Scientist: The target is a CBS domain-containing protein from Aureimonas, possibly just one domain of it: MFVVRMDYEDVRKFQAFRSVVDARSHARRCRDQDDLASESVRIFDVPDTVDAEIAVMAVRDGLGIPVVDTEADPAMILASMGLGTGLRI

The starting nanobody, numbered sequentially along its chain, is: QVQLQESGGGLVQPGGSLRLSCAASGSISNIRSTGWYRQAPGKQREQVATIYSDGGTYYADSVKGRFTISRDNAKNTVYLQMNSLKPEDTAVYYCNADQLISPDRIIESWGQGTQVTVSS

The two are predicted to dock like this:
């Protein structure tokens, strides 16, 4: 499963998708609609489950494999990350 | 989504005690967990204590036996009782809550943080 994480000022939102195409489409809509910076929207692969609740909980807990978003530069996003990524599991 | 307000931080001597409060308001339904994280300057934010909707608790090893998390459901408030405080406990303490909005959607909410300073 694929999980989109959206970082707002005081909240993070997580939503699971069965396909990476749907996850990328959702990520693009959220960046455009909410005027979010590219580093504020991430996609994660959770390959070992088909359960949406398990997938979102795993990514909330810091698990999952980062997916390259073709409409964002992940290297630049990672270099700018300091807020909200320092949590331990 | 839930809104979180911390209180109870301050300056305390080593060996002292503080009680932090996290009052929840707004959309408080479907809260899976509420807890406390802390971040000292130059360090990563770490989980301190969490209370789950089923009453289960988690404590970091560094605080076990000294800190107690509790919940007052009538007041929608989670407390962190901090005893035997050490200079190493100096940090900004953040309240955090997870809401399971639907099977495929979680909202993680954060308070603004409250400073705890243990001066030696």
């Amino acid at each position: 499963m694929f999980v989109v994480r959206m970082d707002y000022e005081d909240v993070r939102k997580f939503q699971a998708f069965r396909s990476v195409v749907d996850a990328r489409s959702h990520a693009r809509r959220c960046r455009d609609q909410d005027d979010l910076a590219s580093e504020s929207v991430r996609i994660f692969d959770v390959p070992d489950t088909v359960d949406a609740e398990i997938a979102v909980m795993a990514v909330r807990d810091g698990l999952g494999i980062p997916v390259v978003d073709t409409e964002a530069d992940p290297a630049m996003i990672l270099a700018s990350m300091g807020l909200g990524t320092g949590l331990r599991i | 989504q839930v809104q979180l307000q911390e209180s109870g931080g301050g300056l305390v001597q080593p060996g002292g005690s503080l009680r932090l409060s996290c009052a929840a308001s707004g959309s408080i339904s479907n809260i899976r967990s509420t807890g406390w994280y802390r971040q000292a300057p130059g360090k990563q934010r770490e989980q301190v204590a969490t209370i789950y909707s089923d009453g289960g608790t988690y404590y970091a090893d560094s605080v076990k036996g000294r800190f107690t998390i509790s919940r007052d459901n009538a007041k929608n408030t989670v407390y962190l009782q901090m005893n035997s405080l050490k200079p190493e406990d100096t940090a900004v303490y953040y309240c955090n809550a997870d809401q399971l909005i639907s099977p495929d959607r979680i909202i993680e909410s954060w308070g603004q943080g409250t400073q705890v300073t243990v001066s030696s």

Colleague: All the structures and binding effects here are predictions from computer models of the interface, not measurements.

Scientist: What does Ile107→Asp do in the nanobody's CDR3?

Colleague: It is predicted to improve binding. The isoleucine rests against Lys13 on a target strand, while the aspartate touches both Lys13 and Val11. A negative charge may suit the lysine's neighborhood, but no salt bridge appears, so the added contact could matter as much. This mutant becomes the reference, the design we build on and compare against.

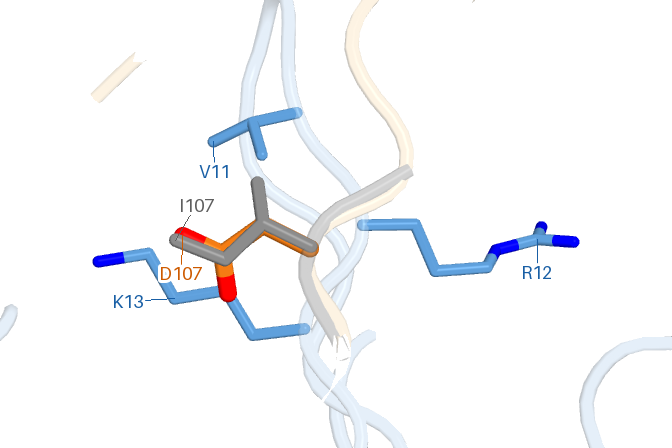
Ile107→Asp beside target Val11, Arg12 and Lys13, with the old side chain in gray, the new one in orange and target residues in blue. Throughout, dashed lines are the polar contacts of just the one model drawn; some don't hold up in repeat predictions, and the text doesn't count them.

Scientist: And next door, Glu108→Asp?

Colleague: Predicted binding is sharply reduced. Glu108 makes a backbone hydrogen bond with target Arg12, lies against Arg12 and Arg60, and forms a salt bridge with Arg60. With aspartate, no reliable bound arrangement emerges. The charge is the same, so I infer that reach matters: a side chain one carbon shorter may not meet Arg60 while its backbone stays paired with the strand.

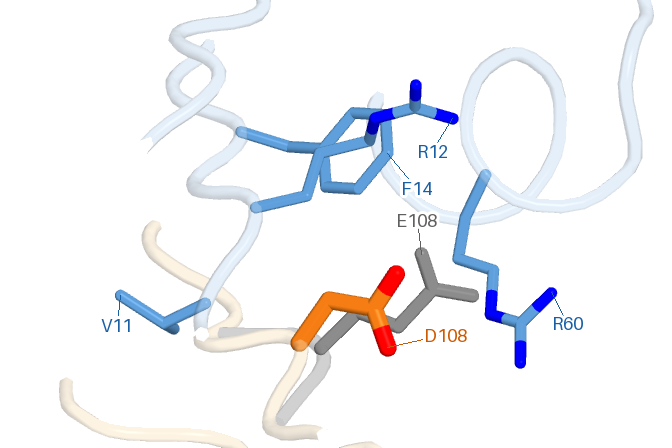
Glu108→Asp overlaid on the reference pose, with target Val11, Arg12, Phe14 and Arg60.

Scientist: How about an aromatic ring at 107, with Asp107→Tyr?

Colleague: Predicted binding is essentially unchanged. Tyrosine touches target Val11 and Lys13, just as aspartate does. That suggests a negative charge is not essential here, and that quite different side chains can serve if they meet both residues. The reference keeps Asp107.

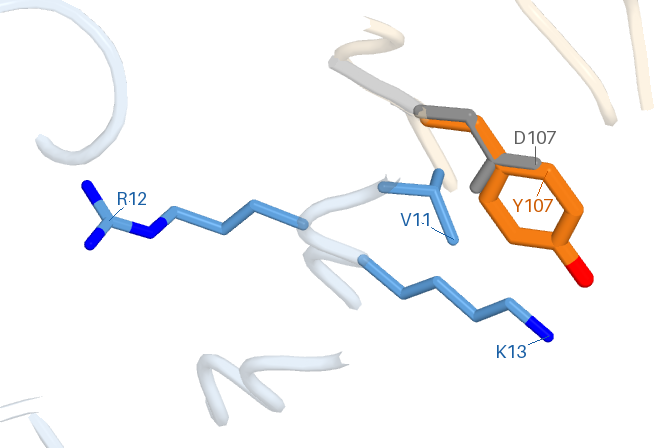
Asp107→Tyr with target Val11, Arg12 and Lys13.

Scientist: What happens with Arg105→Lys, also in CDR3?

Colleague: It is expected to make little difference. Both side chains lie against Gln15 on the target strand. Each is long, flexible and positively charged, so arginine's particular tip seems unnecessary for that contact. Arg105 stays.

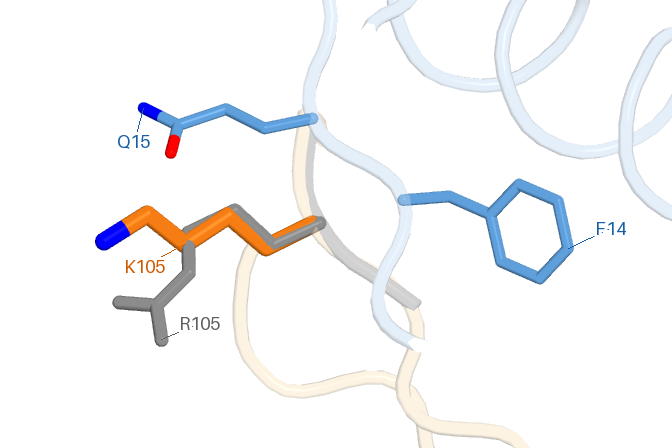
Arg105→Lys with target Phe14 and Gln15.

Scientist: What about its neighbor, Ile106→Thr?

Colleague: That mutant is a far poorer predicted binder. Ile106 hydrogen-bonds through its backbone to target Phe14, and its side chain nestles against Val56 and Met57 on a target helix. The threonine version cannot be placed on the target with confidence. Threonine keeps the branched shape but is smaller and carries a hydroxyl, which probably suits this greasy patch poorly.

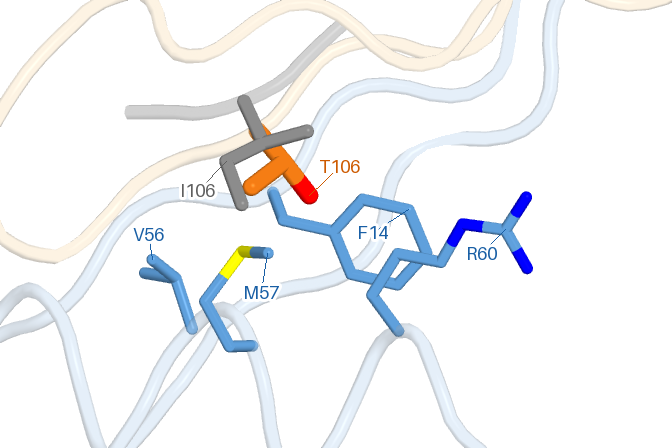
Ile106→Thr overlaid on the reference pose, with target Phe14, Val56, Met57 and Arg60.

Scientist: Where does Asp107→Val leave us?

Colleague: It is expected to hurt. Valine still touches target Lys13 but loses Val11, the same pattern as the original isoleucine. Both are nonpolar and branch close to the backbone, and neither seems to cover this stretch of strand as aspartate and tyrosine do.

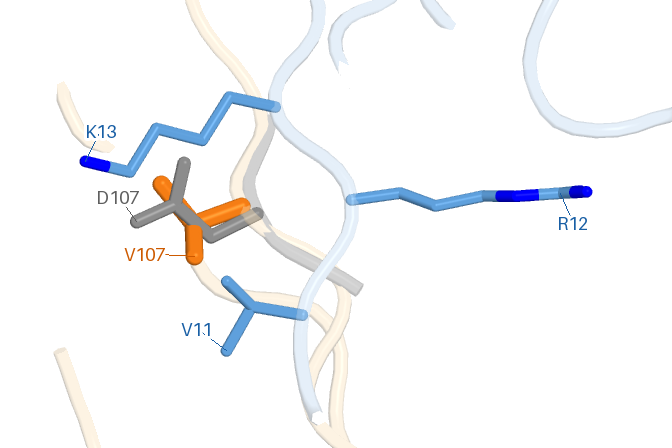
Asp107→Val with target Val11, Arg12 and Lys13.

Scientist: And Ile106→Leu?

Colleague: Predicted binding is improved. Leucine retains the backbone hydrogen bond to target Phe14 and the contacts with Val56 and Met57, and its side chain also presses against Phe14 and Arg60. It has the same atoms as isoleucine but branches farther out, which plausibly fills the space between the target's strand and helix better. The reference now carries Leu106 along with Asp107.

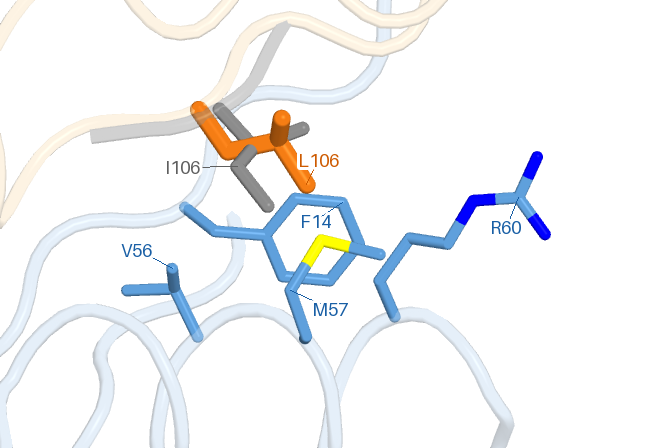
Ile106→Leu with target Phe14, Val56, Met57 and Arg60.

Scientist: With an arginine nearby on the target, what does Leu106→Glu give?

Colleague: It is predicted to impair binding severely. In place of leucine's snug fit against target Phe14, Val56, Met57 and Arg60, there is no dependable model of the complex. Arg60 could in principle pair with a glutamate, but the rest of the patch is hydrophobic, and stripping water from a charged group is costly. Together with threonine, this points to a need for a nonpolar side chain.

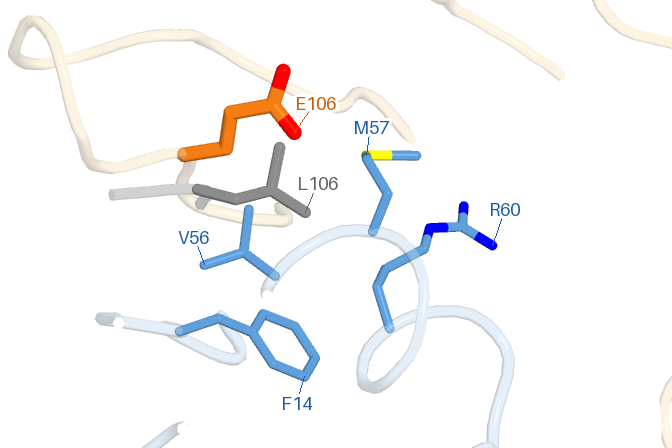
Leu106→Glu overlaid on the reference pose, with target Phe14, Val56, Met57 and Arg60.

Scientist: Over in CDR1, how does Arg32→Leu fare?

Colleague: It is expected to hurt a great deal. Arg32 leans on target Met57, and with leucine the binding mode becomes uncertain. Leucine would ordinarily suit a methionine, so that contact alone doesn't explain the result. Arginine's length, or its charge near target Glu53, may be what counts.

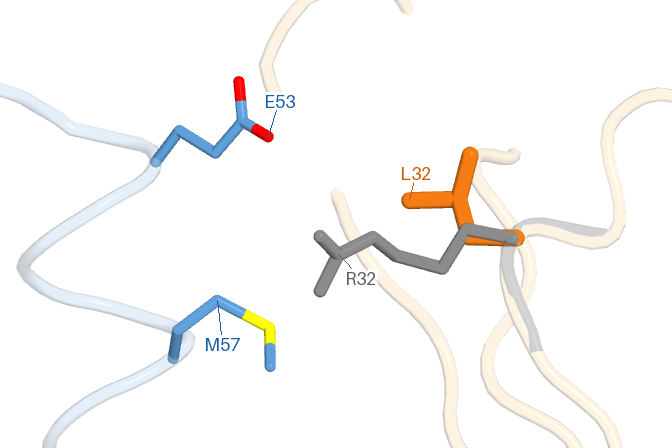
Arg32→Leu overlaid on the reference pose, with target Glu53 and Met57.

Scientist: Back in CDR3, what is the effect of Asp98→Gln?

Colleague: This one is a better predicted binder. Asp98 sits against target Arg60 and forms a salt bridge with it, whereas glutamine only grazes Met57 and Arg60. The nanobody's Asn96 also loses its hydrogen bond to Arg60. Those losses don't account for a gain. Possibly a neutral polar group is easier to accommodate when the nanobody's Glu108 already pairs with that arginine. Gln98 joins Leu106 and Asp107 in the reference.

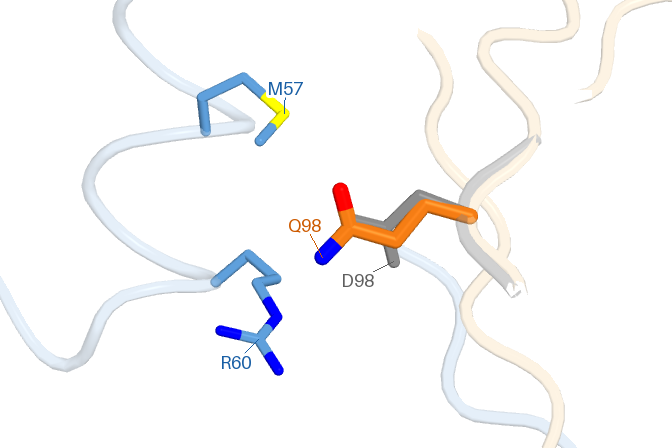
Asp98→Gln with target Met57 and Arg60.

Scientist: What if we now restore the original residue at 107, with Asp107→Ile?

Colleague: Predicted binding drops steeply. The aspartate's contacts with target Val11 and Lys13 disappear, the isoleucine finds no consistent partner, and the nanobody shifts on the target. Isoleucine does touch Lys13 in the starting design, so the effect of a residue appears to depend on the substitutions around it. We keep Asp107.

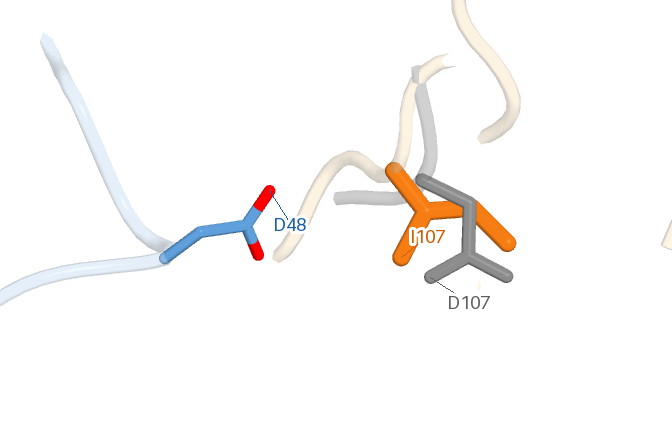
Asp107→Ile with the previous binder overlaid on the mutant's pose, and target Asp48 drawn.

Scientist: How does Glu108→Tyr compare with the reference?

Colleague: It is a much poorer predicted binder. Glutamate supplies the backbone hydrogen bond to target Arg12 and the salt bridge to Arg60, and the tyrosine mutant yields no trustworthy pose. Tyrosine has length without the charge, and aspartate has the charge without the length. The simplest reading is that this position needs both.

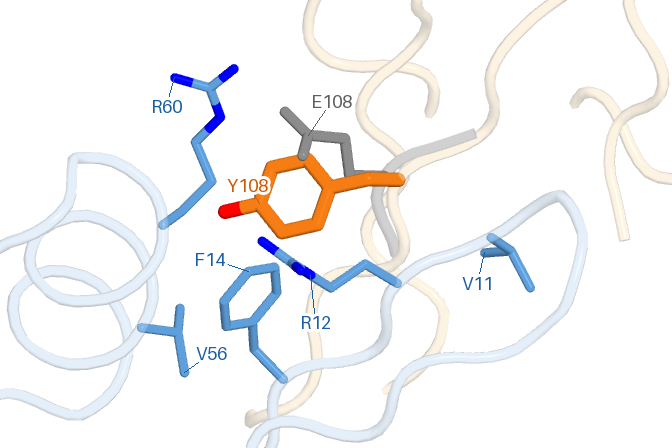
Glu108→Tyr overlaid on the reference pose, with target Val11, Arg12, Phe14, Val56 and Arg60.

Scientist: And Arg105→Asn?

Colleague: That substitution is predicted to impair binding. Arginine's solid contact with target Gln15 gives way to glancing ones with Phe14, Gln15 and Val56. The nanobody's Asp107 gains a salt bridge with target Lys13, but evidently that doesn't compensate. Since lysine is tolerated at 105, length, positive charge or both seem useful, and these mutants can't separate the two.

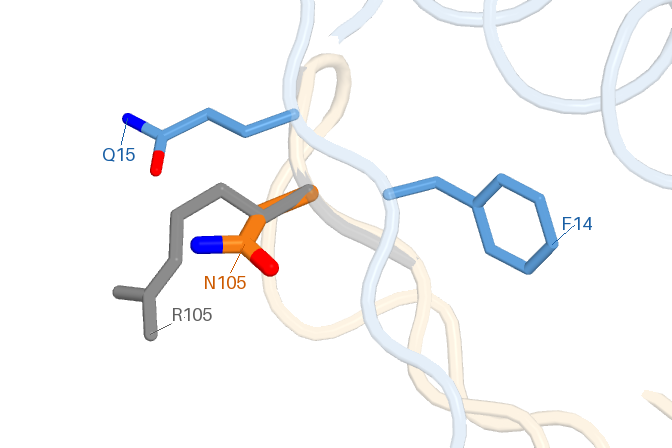
Arg105→Asn with target Phe14 and Gln15.

Scientist: What about a small polar residue, as in Asp107→Ser?

Colleague: Predicted binding is greatly reduced. Aspartate lies across target Val11 and Lys13, while serine leaves the complex without a convincing arrangement. Polarity alone is apparently not enough, and serine may be too small to span those residues. The two side chains that do best here, aspartate and tyrosine, each touch both.

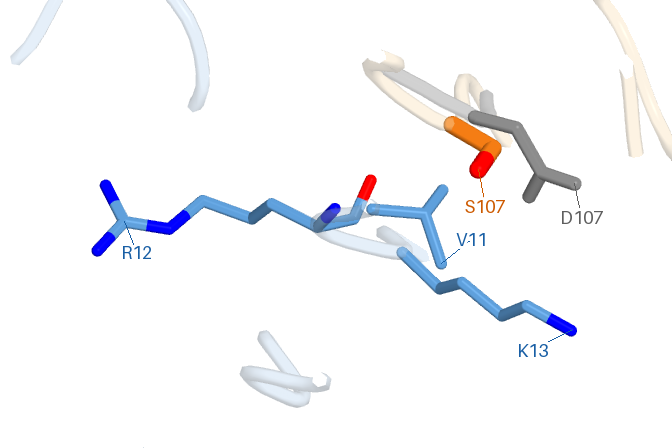
Asp107→Ser overlaid on the reference pose, with target Val11, Arg12 and Lys13.

Scientist: Elsewhere in CDR3, what does Leu100→Val do?

Colleague: It leaves predicted binding about where it is. Leu100 touches Glu53 on the target helix, and the shorter valine makes no lasting contact with the target. That contact therefore seems to contribute little. The reference retains leucine.

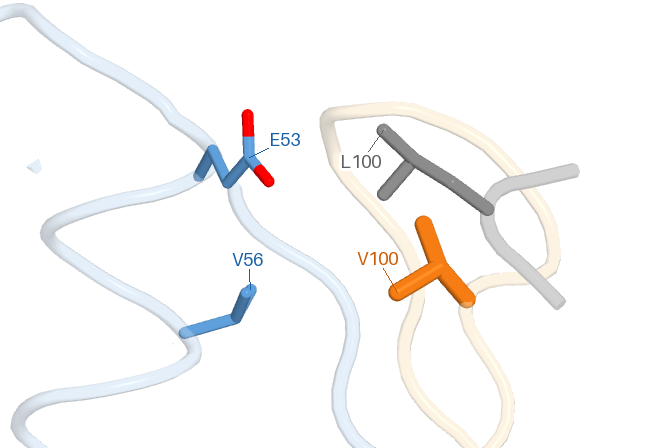
Leu100→Val with target Glu53 and Val56.

Scientist: And Gln98→Leu?

Colleague: It is expected to hurt. Leucine sits more firmly against target Met57 and Arg60 than glutamine does, but the nanobody's Arg32 loses its own contact with Met57 and forms a salt bridge with target Glu53 instead. Leucine may be crowding Arg32 off the methionine, though that is an inference. Both aspartate and leucine engage Arg60 more closely than glutamine, yet both fare worse.

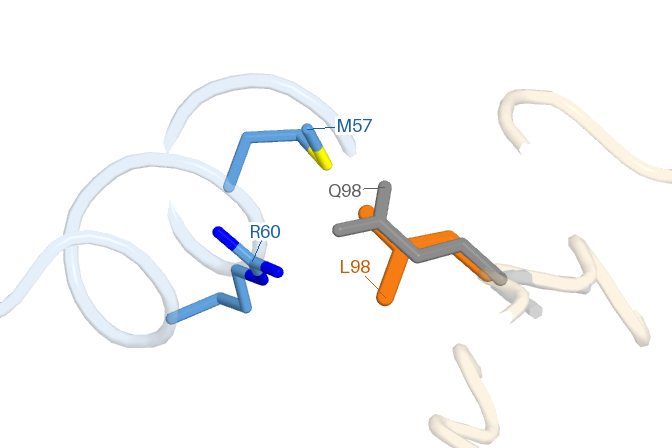
Gln98→Leu with target Met57 and Arg60.

Scientist: Which design comes out best overall?

Colleague: The one with Asp98→Gln/Ile106→Leu/Ile107→Asp. It is a far better predicted binder than the starting nanobody, and its interface is modelled with confidence. Its sequence is: QVQLQESGGGLVQPGGSLRLSCAASGSISNIRSTGWYRQAPGKQREQVATIYSDGGTYYADSVKGRFTISRDNAKNTVYLQMNSLKPEDTAVYYCNAQQLISPDRLDESWGQGTQVTVSS

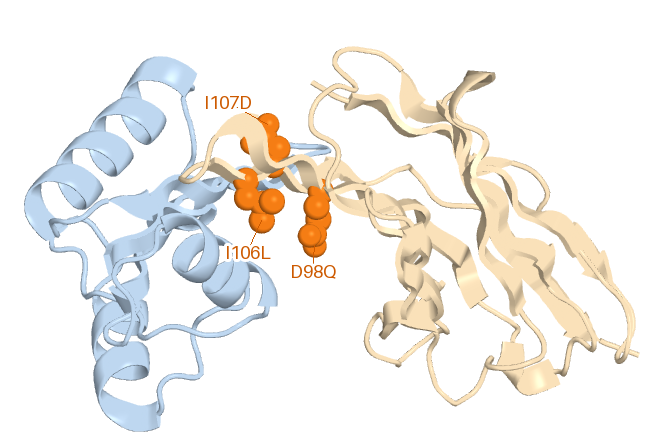
The whole final complex, with the target in pale blue, the nanobody in pale orange and the side chains that differ from the start as orange spheres.

Scientist: So what does this target want from a binder?

Colleague: The predictions favor a CDR3 that runs alongside the target's strand while reaching across to its helix. Backbone hydrogen bonds set the alignment: nanobody Asp104, Leu106, Glu108 and framework Trp110 pair with target Ala16, Phe14, Arg12 and Asp10, respectively. On the helix, the nanobody's Pro103 makes a backbone hydrogen bond with Glu53, and its framework Tyr37 hydrogen-bonds to Arg60.

Among the binder's side chains, 106 does best as a hydrophobic residue, preferably leucine, fitted against target Phe14, Val56, Met57 and Arg60. Position 108 favors glutamate, with the reach and charge to pair with target Arg60. Position 107 favors a residue that meets both Val11 and Lys13 on the target, as aspartate and tyrosine do. The models also prefer arginine or lysine at 105 beside target Gln15, arginine at 32 against target Met57, and a neutral, lightly touching glutamine at 98. Position 100 accepts either leucine or valine.

They disfavor polar or charged residues at 106, a shorter or aromatic residue at 108, valine, isoleucine or serine at 107, asparagine at 105, and leucine at 32 or 98. An extra salt bridge or closer packing does not by itself improve predicted binding, so each substitution is best judged together with what it does to its neighbors.